Side-chain swaps in an antibody Fv modelled against a Listeria InlB B-repeat-containing protein

The starting design was an antibody Fv that sat across loops and strands of an InlB B-repeat-containing protein from Listeria. All structures were computed, and every statement about binding is a prediction from the modelled interface, not a measurement.

Target: FSGTVTQPLTEAYTAVFDVDGKQTSVTVGANELIKEPTAPTKAGYTFKGWYDAKTGGTKWDFATGKMPAGNITLYAQFTKN

Starting design: VH: QVQLQETGGGLVQPGASMKLSCKASGFTYTNASSYWVRQRPGQGLEWVAWIQMDDGETDYNDKVKGRATITRDTSSNTAYLQMSSLTSEDTAVYYCARKYTTNYYWGQGTTVTVSS VL: DIVLTQTPLTLPVSPGQRATISCRASQSLIDFVQNYLQWYQQKPGQPPKLLVYWASNLASGVPARFSGSGSGTDFTLTIHPVEPEDFATYFCQQTLLLPWTFGGGTKLEIK

A model of the two together, with the target as the first chain:
């Protein structure tokens, strides 16, 4: 435990964006909106959005969805053209 | 305020079909998933079926595959569960649920009784 | 199928005490950084009510006396202090793999 400590103003957590196993991440404060990353592309496919599971799951709504008090993973899903 | 209301329960004969409905009010998001969970008398909770509301992708518990169909009507904000070839094993309270981002919503349940 | 084993089956406690409920999964529920485990409360004649999602995140409107912890295969729901309205049955649920499964439940009873 380090010396001088002040109470953190906001807890922050990791939001992981997974595109077919390749991950990037950002740090997002709890209860803050997550900024939607640039839509990934995949030849022969149309991007469907970011989901909380690799298949199925629930699409994340970046306009209203607030970062939880914990890490999350959001998966890009695609529809074949 | 979000509310889910199941309808379509009641007494059915073995071998018959049923169709349950789950209408959401106060919920306008199209990027949600809907699912059905049942609770048989004296038993725990059992997932039945799942549907993604925006594209209609589905999946089912193996116990009901081949005789269950989950569908949705986005214009009426309603999900449906149709099951055929009902047996006494299907007697349960059926709950619908809806998940939107980190929010989970549950209906009050509708009881299906398959009489012998 | 992923089996969730809850212990104890019945947990007698007095109001004001700590209740600790365990859920053990037959395989790890973590995918990268996220544990796909939920906790629900259910009172007789009522639907399940979500308490905790993704192992440790409190659902909206759930009192801070509830907390979830654990990772991988071992998860805990803690209630401290137990209030009179908390006597109910508690279920864990996994959503990592289909079919989604529930634990058998833990009945929290007044001691």
């Amino acid at each position: 435990f380090s010396g001088t400590v002040t109470q953190p103003l906001t807890e922050a957590y990791t939001a992981v964006f997974d595109v077919d196993g390749k991950q990037t991440s950002v740090t997002v404060g709890a209860n803050e909106l997550i900024k939607e990353p640039t839509a990934p592309t995949k030849a022969g496919y149309t991007f469907k959005g970011w989901y909380d599971a690799k298949t199925g799951g629930t699409k994340w709504d970046f306009a209203t969805g607030k970062m939880p008090a914990g890490n999350i993973t959001l998966y890009a899903q695609f529809t074949k053209n | 305020q979000v509310q889910l209301q199941e309808t379509g329960g009641g007494l059915v004969q073995p071998g018959a079909s049923m169709k349950l409905s789950c209408k959401a009010s106060g919920f306008t998001y199209t990027n949600a998933s809907s699912y059905w969970v049942r609770q048989r008398p004296g038993q725990g909770l059992e997932w039945v079926a799942w549907i993604q509301m925006d594209d209609g992708e589905t999946d089912y518990n193996d116990k009901v595959k081949g005789r269950a169909t989950i569908t949705r009507d986005t214009s009426s904000n309603t999900a449906y569960l149709q099951m055929s070839s009902l047996t006494s094993e299907d007697t349960a309270v059926y709950y619908c649920a809806r998940k939107y981002t980190t929010n989970y919503y549950w209906g009050q349940g509708t009881t299906v009784t398959v009489s012998s | 199928d992923i089996v969730l084993t809850q212990t104890p089956l019945t947990l007698p406690v007095s109001p004001g005490q700590r209740a600790t409920i365990s859920c053990r999964a037959s395989q790890s529920l973590i995918d990268f950084v996220q544990n796909y485990l939920q906790w629900y409360q259910q009172k007789p004649g009522q639907p399940p009510k979500l308490l905790v999602y993704w192992a440790s995140n409190l659902a909206s409107g759930v009192p801070a006396r509830f907390s979830g912890s654990g990772s991988g295969t071992d998860f805990t729901l803690t209630i401290h202090p137990v209030e009179p309205e908390d006597f109910a049955t508690y279920f864990c649920q996994q959503t990592l793999l289909l079919p989604w499964t529930f634990g058998g439940g833990t009945k929290l009873e007044i001691k």

Residues were numbered sequentially along each chain. Heavy-chain D55 and E57 formed salt bridges with target K48, and heavy-chain K99 with target D52, while neighbouring heavy-chain residues followed the target loop from G56 to G65. The light chain met target V16, Q23, D52 and the stretch from P68 to Y75. Each mutant was made from, and compared with, the best design so far, called the template.

Light-chain F32S replaced a CDR-L1 phenylalanine that rested against target Q23. Computed binding went up, and the mutant became the template. The serine hydrogen-bonded to Q23, and light-chain V33 gained contact with target I72. A small hydroxyl probably suited the glutamine amide better than an aromatic ring did.

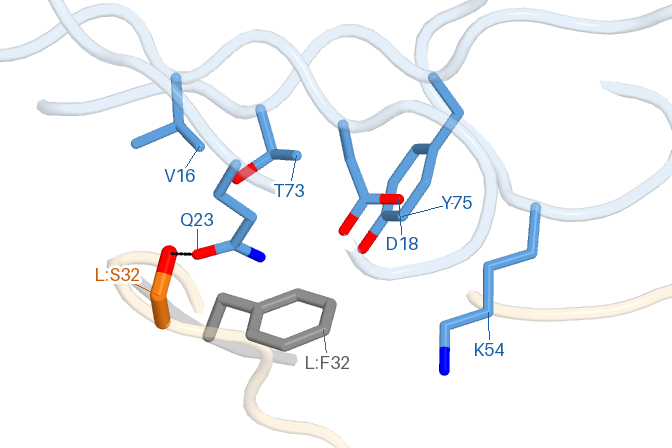
Light-chain F32S near target Q23, T73 and Y75, with the old side chain gray, the new one orange and target residues blue. Throughout, dashed lines are the polar contacts of just the one model drawn; the text counts only contacts that most of the models share.

Light-chain Q34Y changed a glutamine that hydrogen-bonded to the backbone of target N71. The mutant ranked far worse. It could not be placed reliably, so the loss of that bond and crowding by the ring remained only possible causes.

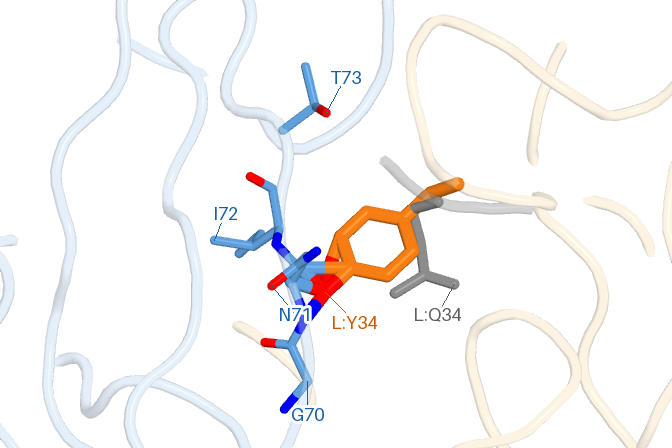
Light-chain Q34Y beside target G70, N71 and I72.

In light-chain V33N, an amide replaced a valine nestled against target V16, N71 and I72. The predicted effect was negative. No dependable pose emerged, but a polar group may have been ill suited to this largely hydrophobic patch.

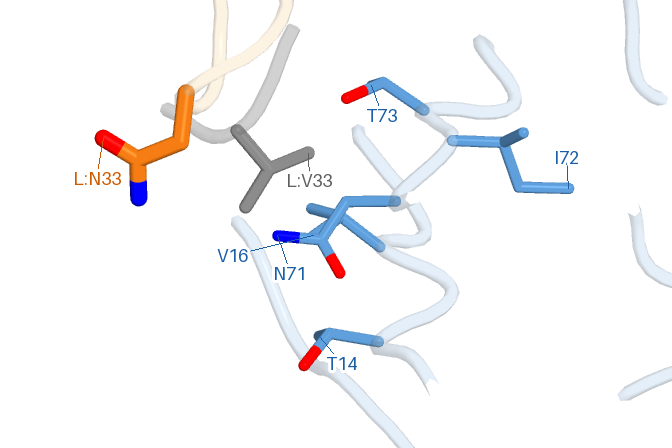
Light-chain V33N with target V16, N71 and I72.

Heavy-chain S33W enlarged a CDR-H1 serine that touched and hydrogen-bonded to target T58. Computed binding fell sharply. The mutant's position on the target was uncertain; an indole was plausibly too large to fit so close to the loop.

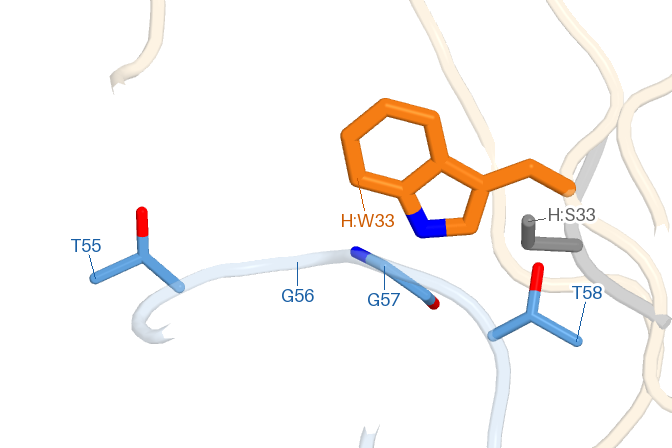
Heavy-chain S33W by target G56, G57 and T58.

Light-chain L96Q altered a CDR-L3 leucine that lay against target K54 and shared a backbone-to-backbone hydrogen bond with it. The ranking was essentially unchanged, and the template was kept. The glutamine only grazed target A53 and K54, suggesting that the leucine's contact mattered little or was offset by new heavy-chain contacts with target D61 and T64.

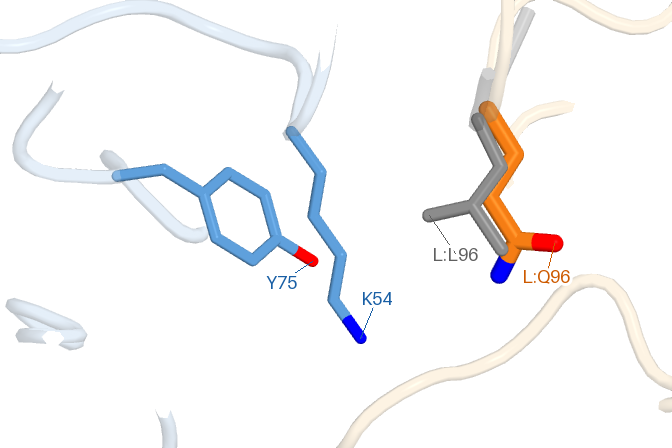
Light-chain L96Q with target K54 and Y75.

Heavy-chain N31K replaced an asparagine that contacted target K59 and D61 and hydrogen-bonded to the K59 backbone. The modelled interaction got stronger, and the swap was carried forward. The lysine kept both contacts without the bond, while heavy-chain D55 gained a salt bridge to target K59 and heavy-chain Y100 a hydrogen bond to target D61. The benefit may have come from these neighbours, or from placing a positive charge near the acidic D61.

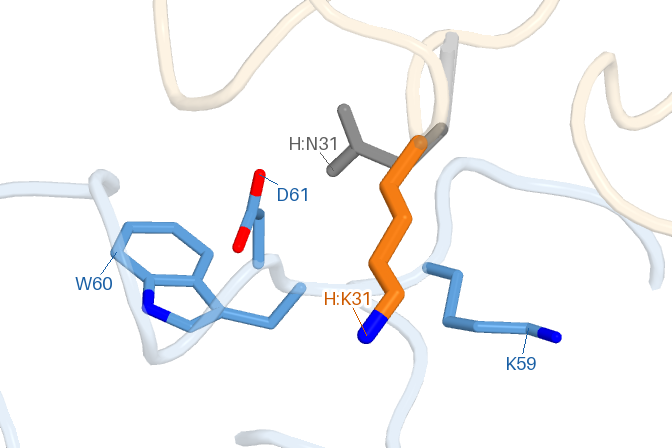
Heavy-chain N31K alongside target K59, W60 and D61.

Heavy-chain S33N exchanged the hydroxyl bonded to target T58 for a somewhat larger amide. This mutant ranked worse. The asparagine still touched T58 but bonded to the backbone of target G57, and heavy-chain W50 and Q52 lost their hydrogen bonds to the target backbone. Even modest extra bulk seemed to disturb the fit along this loop.

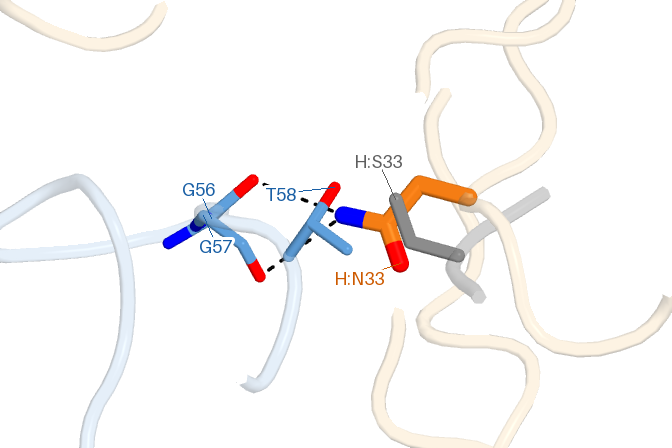
Heavy-chain S33N near target G56, G57 and T58.

In CDR-H2, heavy-chain Q52D shortened a glutamine that touched target Y51 and K59 and bonded to the K59 backbone. The predicted effect was positive, so the swap joined the template. The aspartate formed a salt bridge with target K48 and a hydrogen bond with target Y51, and heavy-chain D55 switched its salt bridge from target K59 to K48. A carboxylate apparently suited a site offering both an amine and a phenolic hydroxyl.

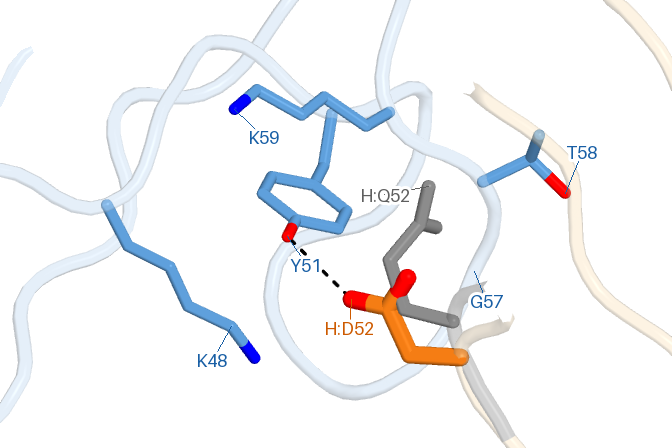
Heavy-chain Q52D among target K48, Y51 and K59.

Heavy-chain S33D put a negative charge where the serine met target T58. The modelled interaction became much weaker. Although the aspartate hydrogen-bonded to the backbone of target G57 and T58, heavy-chain K31 lost contact with target K59 and D61, and heavy-chain Y100 lost its bond to D61. The local bonds probably came at the expense of the wider fit.

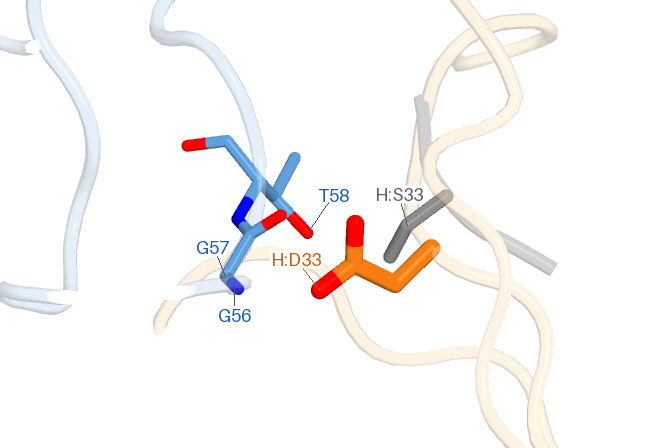
Heavy-chain S33D with target G56, G57 and T58.

Light-chain V33F substituted a larger hydrophobic residue for the valine, which in this template touched target V16 and N71. Computed binding stayed about level, and the valine was retained. The phenylalanine found no consistent partner, so the contacts did not explain why it was tolerated when asparagine was not.

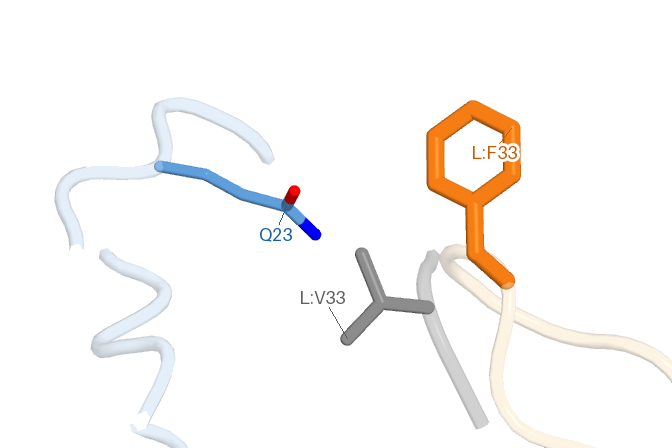
Light-chain V33F and target Q23, with the old binder superimposed on the new pose.

Heavy-chain D54L removed a carboxylate that lay against target K59 in a salt bridge. The swap was expected to hurt binding badly. Leucine still touched K59 but could not pair with its charge. Heavy-chain K31 also lost its target contacts, and heavy-chain D52 its bridge to target K48, suggesting that the charge pair had helped to position both binder loops.

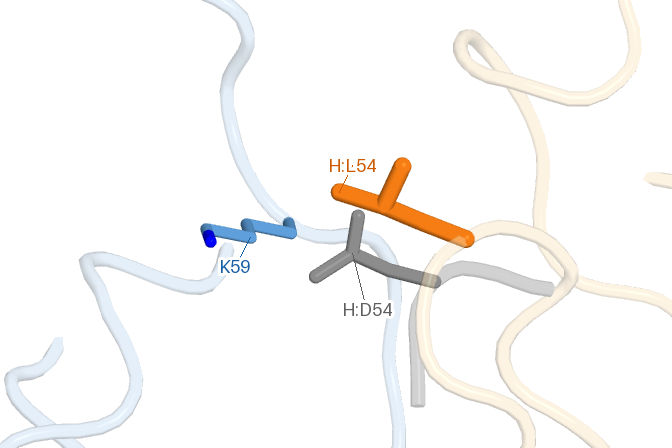
Heavy-chain D54L next to target K59.

Heavy-chain S33Q placed a long, neutral amide at the serine that bonded to target T58. Computed binding went down steeply. The model settled on no trustworthy pose, but the result was consistent with a shortage of room at this position.

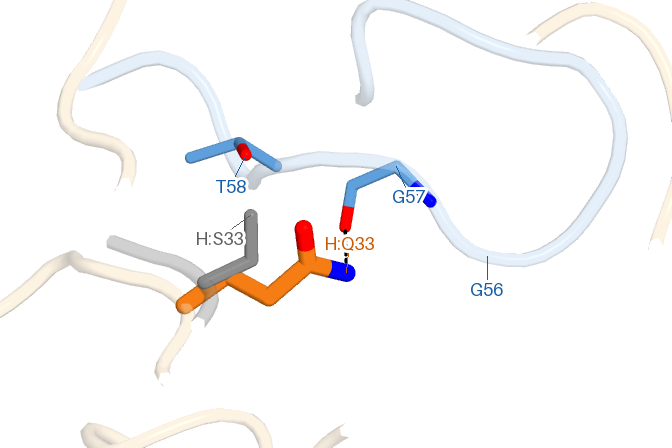
Heavy-chain S33Q beside target G56, G57 and T58.

Light-chain S32Q lengthened a serine that by then hydrogen-bonded to target Q23 and T73. The predicted effect was neutral, and the template stood. The glutamine leaned on Q23 without either bond. Since it matched serine, which had outranked phenylalanine, polarity may have mattered more here than any particular hydrogen bond.

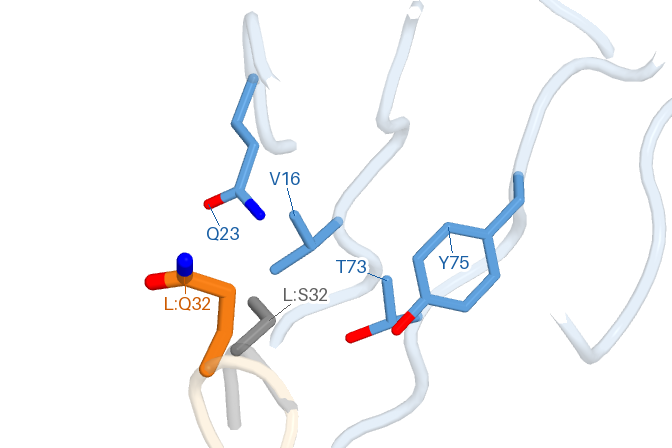
Light-chain S32Q near target V16, Q23 and T73.

In CDR-H3, heavy-chain T101N replaced a threonine that contacted target W60. The mutant ranked better and became the template. The asparagine kept that contact, reached target G65, and hydrogen-bonded to target T64 and the backbone of target D61. Its amide, able to donate and accept hydrogen bonds, probably reached partners that the shorter threonine could not.

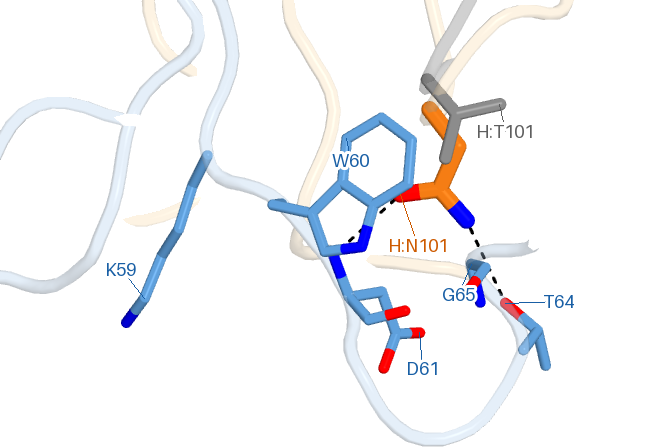
Heavy-chain T101N with target W60, D61, T64 and G65.

Heavy-chain N101G removed the side chain that engaged target W60, D61, T64 and G65. The predicted effect was strongly negative. Glycine made only glancing contact with target D52 and W60. The lost packing and hydrogen bonds were the likely cause, perhaps along with a more flexible loop.

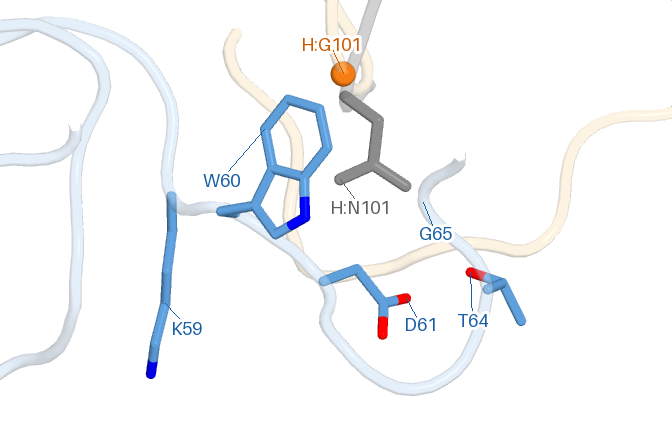
Heavy-chain N101G by target W60, D61, T64 and G65.

The best design combined heavy-chain N31K/Q52D/T101N with light-chain F32S. It ranked far better than the starting design, and its interface was predicted with confidence.

Final design: VH: QVQLQETGGGLVQPGASMKLSCKASGFTYTKASSYWVRQRPGQGLEWVAWIDMDDGETDYNDKVKGRATITRDTSSNTAYLQMSSLTSEDTAVYYCARKYNTNYYWGQGTTVTVSS VL: DIVLTQTPLTLPVSPGQRATISCRASQSLIDSVQNYLQWYQQKPGQPPKLLVYWASNLASGVPARFSGSGSGTDFTLTIHPVEPEDFATYFCQQTLLLPWTFGGGTKLEIK

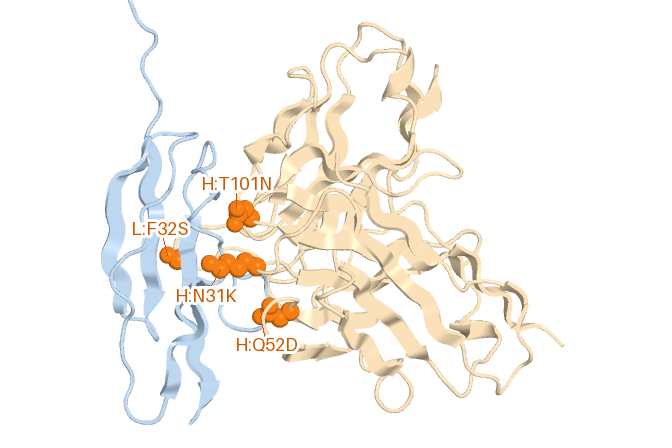
The whole final complex, with the target pale blue, the binder pale orange and side chains that differ from the start as orange spheres.

Overall, the predictions favored a largely polar heavy-chain interface. Acidic heavy-chain residues at 52, 54, 55 and 57 complemented target K48, Y51 and K59, while heavy-chain lysines at 31 and 99 lay by target D61 and D52, respectively. The target loop was best matched by a small serine at heavy-chain 33, against T58, and a hydrogen-bonding asparagine at heavy-chain 101, against W60, D61 and T64. Heavy-chain W50, Y100 and T102 and light-chain D31, Y36, Y53, W54 and N57 also lined the interface but, like heavy-chain D55, E57 and K99, were never varied.

On the light chain, the predictions favored a polar residue at 32, a hydrophobic one at 33 and glutamine over tyrosine at 34, while 96 accepted leucine or glutamine. They argued most strongly against that tyrosine, against enlarging heavy-chain S33, against trading the charge of heavy-chain D54 for a hydrophobic group, and against stripping the side chain from heavy-chain 101.